# Minibinder variants against a cytochrome c domain-containing protein

The target was a cytochrome c domain-containing protein from Pseudomonadota.

Target sequence: MKKLWSIALFGLVTGISHAQTPSGKTLFGNNCAACHQAGGQGIPGAFPALKGDKFVLGDPDKVVETVIGGRGGMPTFNSSLNDTQIAAVVTFIRGEWGNNAAPVSVEQVAAVRKTVAAKEGEGGTKGN

Starting binder: PLSQEEASTITKTAFKIFAAIILEHLRRNGGDGDSPKSLRFMRRLNRIVVRFIVEVLAIADAN

Predicted starting complex, target first:
Amino acid sequence: MKKLWSIALFGLVTGISHAQTPSGKTLFGNNCAACHQAGGQGIPGAFPALKGDKFVLGDPDKVVETVIGGRGGMPTFNSSLNDTQIAAVVTFIRGEWGNNAAPVSVEQVAAVRKTVAAKEGEGGTKGN
Amino acid sequence: PLSQEEASTITKTAFKIFAAIILEHLRRNGGDGDSPKSLRFMRRLNRIVVRFIVEVLAIADAN
Repeated sequence: MKKLWSIALFGLVTGISHAQTPSGKTLFGNNCAACHQAGGQGIPGAFPALKGDKFVLGDPDKVVETVIGGRGGMPTFNSSLNDTQIAAVVTFIRGEWGNNAAPVSVEQVAAVRKTVAAKEGEGGTKGN
Repeated sequence: PLSQEEASTITKTAFKIFAAIILEHLRRNGGDGDSPKSLRFMRRLNRIVVRFIVEVLAIADAN
């Protein structure tokens, strides 16, 4: 019986990266709120709302893809936010202001980042 | 050396300036962020802000 306690304890310690990961709220405040606003309401005509937005509440892979790759006037975060940070901020966006969508895992972000990298490697669909 | 807190403050400020520049552009050019002219402007500005933010984060990580 005493052996089970020792196994559970050591597994948790070895899985923790000491990379300082700010909360999803802090990451949103530093990277997103200047455009999308603190309440996620956006600015009509300039920056779309995230609060109650069908795209945000839909397929999490598409939301993650947008953060990684950028879209139109939204810059890419591919080089500035790691997978843990993107998972945290997308989870915050999907669960804040009355949004009630499931959290996003680091593994989901990693998979989408790999897909985005593969698309860019297919010979520059952008033409530049 | 640049701390992580300083890097976060610089990043937040940079995005405030970025947003203000976009809003002024749209105010001057009819308010349509989806127009081809506005998208070209915003894409150029995006490259500048991304390069700046990545450099700031790299400086903070080197310390």

All structures and binding outcomes here were computed by a model, not measured.

## 1. I22Y

I22Y came out behind the starting design in the prediction and was dropped. Binder I22 had rested against target F47. Tyrosine kept that contact and reached target A46, but binder N46 lost its hydrogen bond to the backbone of target G73. The larger ring may have shifted the binder enough to break it.

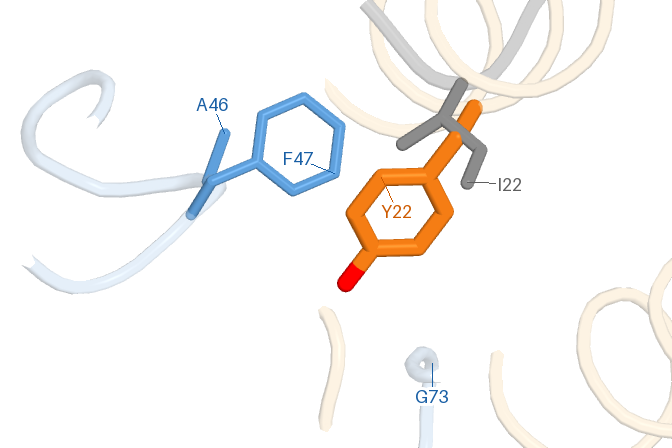
I22Y, with the old side chain gray, the new one orange, and target A46, F47 and G73 blue. Dashes in these pictures mark polar contacts in a single prediction; some don't hold up in repeat predictions, and the text doesn't count them.

## 2. T11V/A19S

The model rated T11V/A19S far less likely to bind, so the start remained the incumbent. Binder T11 had only grazed target N30 and N31, whereas A19 had sat against target A34 and F47. The variant could not be placed reliably. A hydroxyl may suit that nonpolar patch poorly, though neither mutation was tested alone.

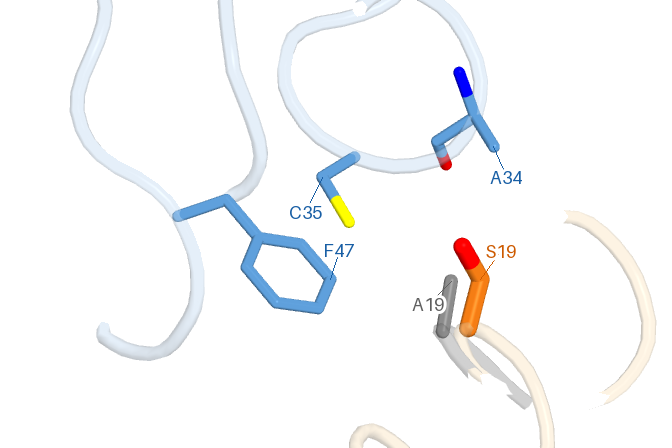
A19S overlaid on the earlier design's pose, with target A34, C35 and F47.

## 3. K12L

K12L fell far behind in the prediction and was discarded. The lysine had lain against target N30, and with leucine the model found no dependable pose. A branched, nonpolar side chain may be a poor substitute for a flexible, charged one beside this amide.

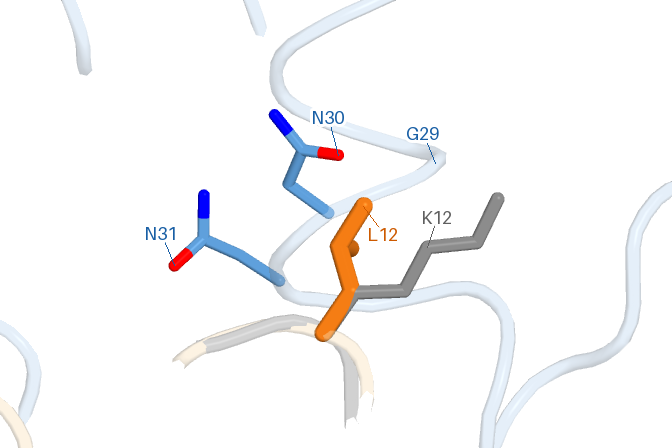
K12L overlaid on the earlier design's pose, with target G29, N30 and N31.

## 4. P36E

With P36E, binding was far less likely by the model, and the incumbent stayed. P36, in the binder's second helix, had made no consistent target contact, and the variant's placement was uncertain. The contacts did not explain this result.

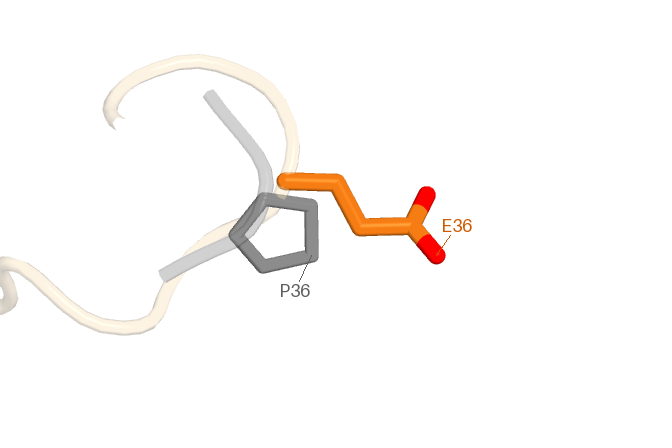
P36E overlaid on the earlier design's pose, with no target residue close enough to draw.

## 5. G33P/L57N

G33P/L57N came out ahead in the prediction and became the incumbent. In the binder's loop, proline settled against target G45, which glycine had only brushed. In the second helix, asparagine made lighter contact with target S80 than leucine had. Proline may have stiffened the loop while adding contact surface, but the mutations' effects were not separated.

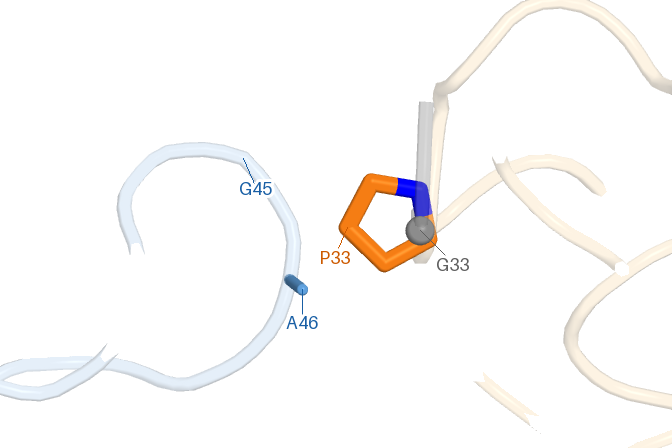
G33P beside target G45 and A46.

## 6. S8G

S8G made binding more likely, by the model, and was carried forward. Serine and glycine both just skimmed target N30, but binder K12 gained a backbone-to-backbone hydrogen bond with that residue. Removing the side chain perhaps let the first helix approach more closely.

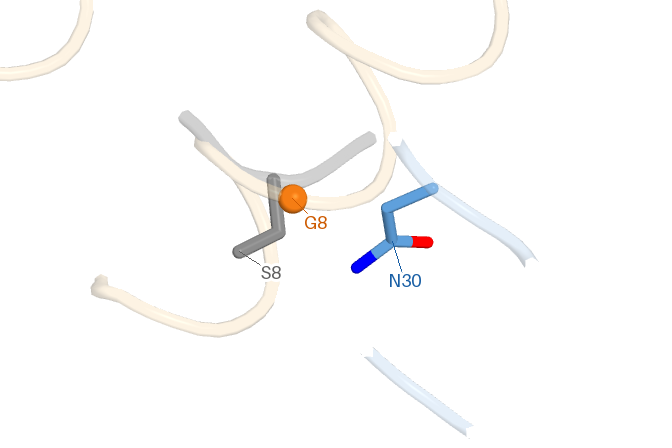
S8G beside target N30.

## 7. N46D

The prediction put N46D far behind the incumbent, and it was rejected. Binder N46 had hydrogen-bonded to the backbone of target G73 and leaned on target P75. Aspartate kept the P75 contact but bonded to the backbone of target T76 instead, while binder F18 lost its packing against target C35. Unlike asparagine, charged aspartate has no side-chain donor for a backbone carbonyl, which may explain the rearrangement.

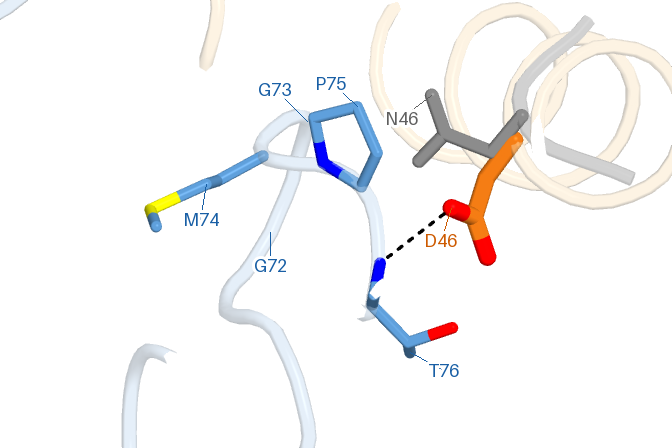
N46D with target G72, G73, M74, P75 and T76.

## 8. T11Y

T11Y was much less likely to bind, by the model, and was not kept. Threonine had made only glancing contact with target N30 and N31, and the tyrosine variant had no reliable pose. There may be too little room for an aromatic ring here.

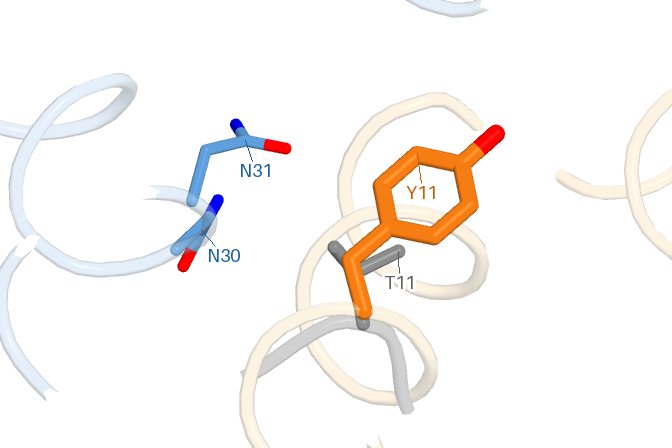
T11Y beside target N30 and N31.

## 9. G31H

G31H finished about level in the prediction, leaving the incumbent in place. Histidine, like glycine, scarcely reached target G45, suggesting that this position in the binder's loop contributed little.

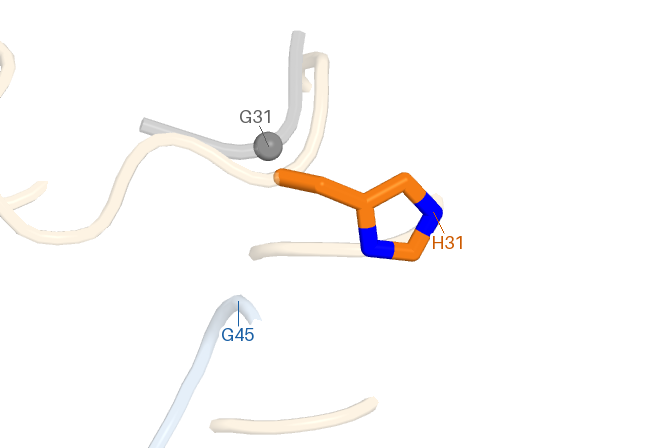
G31H beside target G45.

## 10. T11I/V50I

T11I/V50I came out behind in the prediction and was set aside. Binder position 11 still only grazed target N30 and N31, while I50 pressed against target P75 and T76, which valine had merely brushed. The added packing did not explain the decline, and either mutation could have caused it.

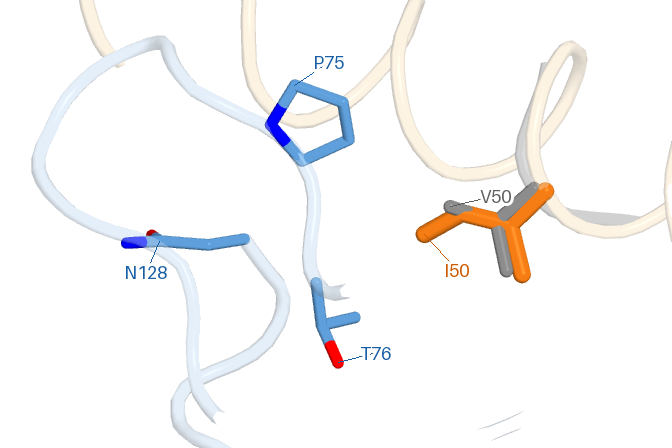
V50I with target P75, T76 and N128.

## 11. F15R/A19I

By the model, F15R/A19I was far less likely to bind, and neither mutation was retained. Binder F15 had packed against target N31 and F77, and binder A19 against target A34 and F47. No trustworthy pose emerged for the variant. Burying a charge at 15, crowding the space at 19, or both could have been responsible.

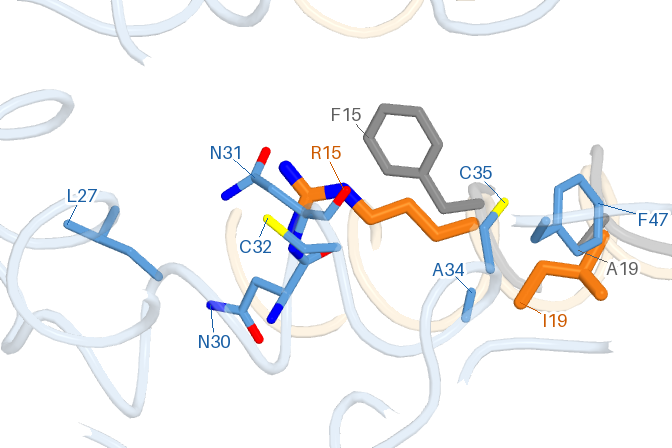
F15R/A19I overlaid on the earlier design's pose, with target residues including N31, A34 and F47.

## 12. G8D

G8D landed far behind in the prediction, so glycine stayed. Aspartate still hardly touched target N30, but binder K12 lost its backbone hydrogen bond to that residue, and binder P33 no longer packed against target G45. Together with S8G, this suggested that a side chain here hindered close seating of the helix.

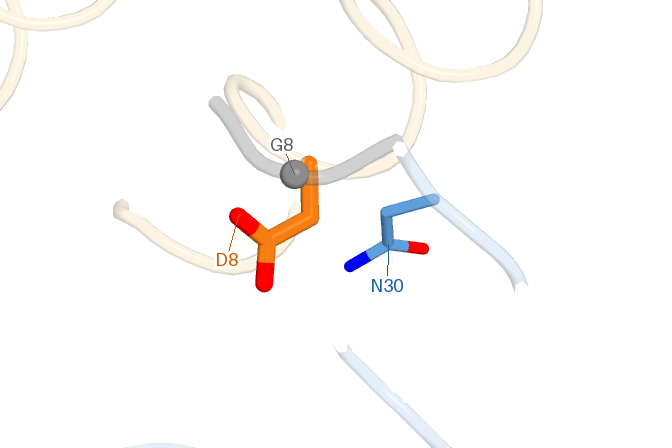
G8D beside target N30.

## 13. F15T/K16I

F15T/K16I left the design far less likely to bind, by the model, and was dropped. Threonine kept the contact with target N31 but lost target F77, while position 16 remained marginal to target A34. Loss of aromatic packing was a plausible cause, although K16I could not be excluded.

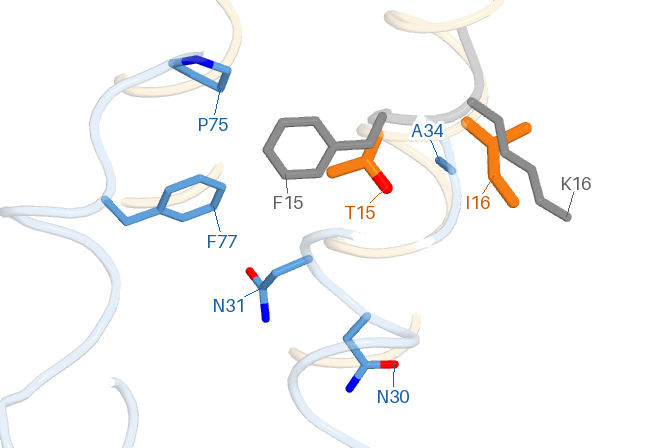
F15T/K16I with target N30, N31, A34, P75 and F77.

## 14. K12I

In the prediction, K12I trailed far behind, and the incumbent stood. Binder K12 had both packed against target N30 and shared a backbone hydrogen bond with it; the variant could not be positioned with confidence. As with leucine, the result suggested a need for lysine's charge or flexibility.

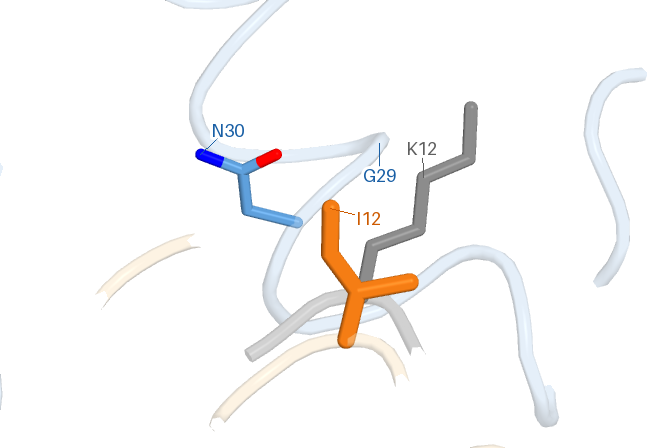
K12I beside target G29 and N30.

## 15. F18R

F18R moved ahead in the prediction and became the incumbent. Phenylalanine had rested on target C35 and P75. Arginine gave up C35, kept P75 and hydrogen-bonded to the backbone of target G73. Binder R43 also gained a bond to the backbone of target G72 and packing against target G127, while binder N46 gained a bond to the backbone of target N128. Arginine's long reach and hydrogen-bond donors probably suited the exposed backbone of this target loop.

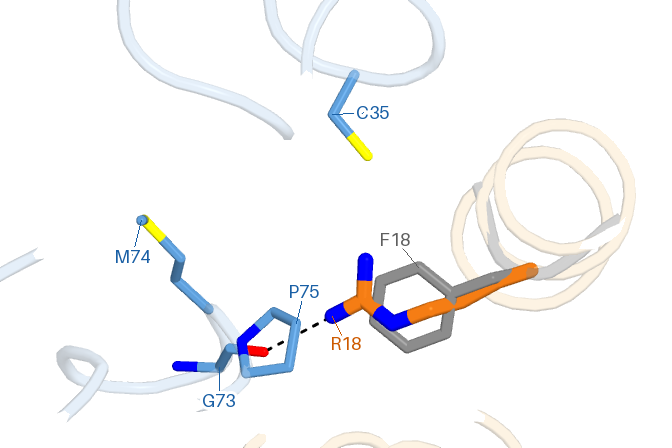
F18R with target C35, G73, M74 and P75.

## 16. R18N/R43E

R18N/R43E was less likely to bind, by the model, and was not adopted. The shorter N18 made no lasting target contact, and E43 only grazed target G72, losing arginine's hydrogen bond and its contact with target G127. Binder N46 lost its bond to target N128, although binder F15 gained packing against target P75. Both arginines may have mattered, but their shares were not separated.

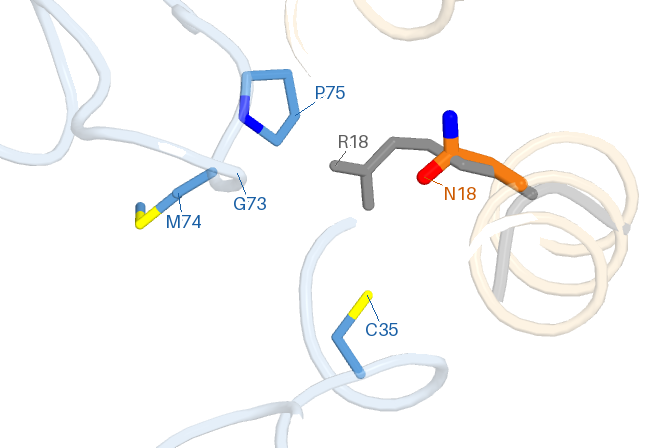
R18N with target C35, G73, M74 and P75.

## Final design

The best design was variant 15, carrying S8G/F18R/G33P/L57N. It came out far ahead of the start in the prediction, with a confidently modelled interface.

Final sequence: PLSQEEAGTITKTAFKIRAAIILEHLRRNGGDPDSPKSLRFMRRLNRIVVRFIVEVNAIADAN

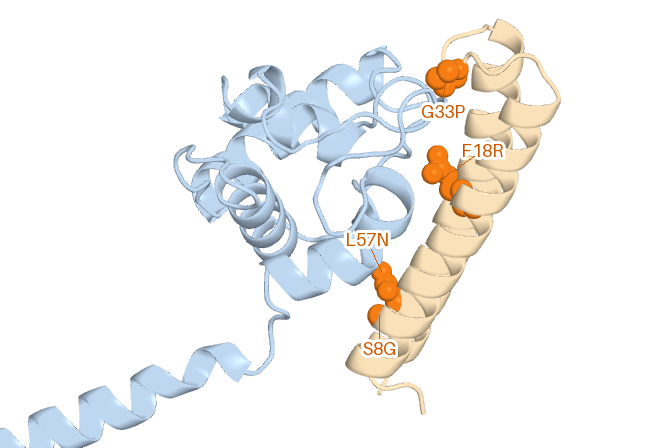
The whole final complex, with the target pale blue, the binder pale orange, and side chains that differ from the start as orange spheres.

## What the predictions favored

On the binder's first helix, the predictions favored glycine at 8 and lysine at 12 beside target N30. They also appeared to favor an aromatic residue at 15 against target N31 and F77, and a small nonpolar one at 19 against target A34 and F47, though both were changed only in double mutants. Binder I22, L23 and L26 supplied aliphatic cover for target I43, A46 and F47.

Along the target loop from G72 to P75, the predictions favored hydrogen-bond donors able to reach the backbone: binder R18, R43 and N46. Binder L39 and M42 packed alongside, and V54 met target S79, but these three were never varied. Binder P33 and N57 were favored as a pair; in the final model, the first lay against target G45 and the second bonded to the backbone of target S80.

The model disfavored aspartate at binder positions 8 and 46, branched nonpolar residues at 12, tyrosine at 11 or 22, and glutamate in place of P36.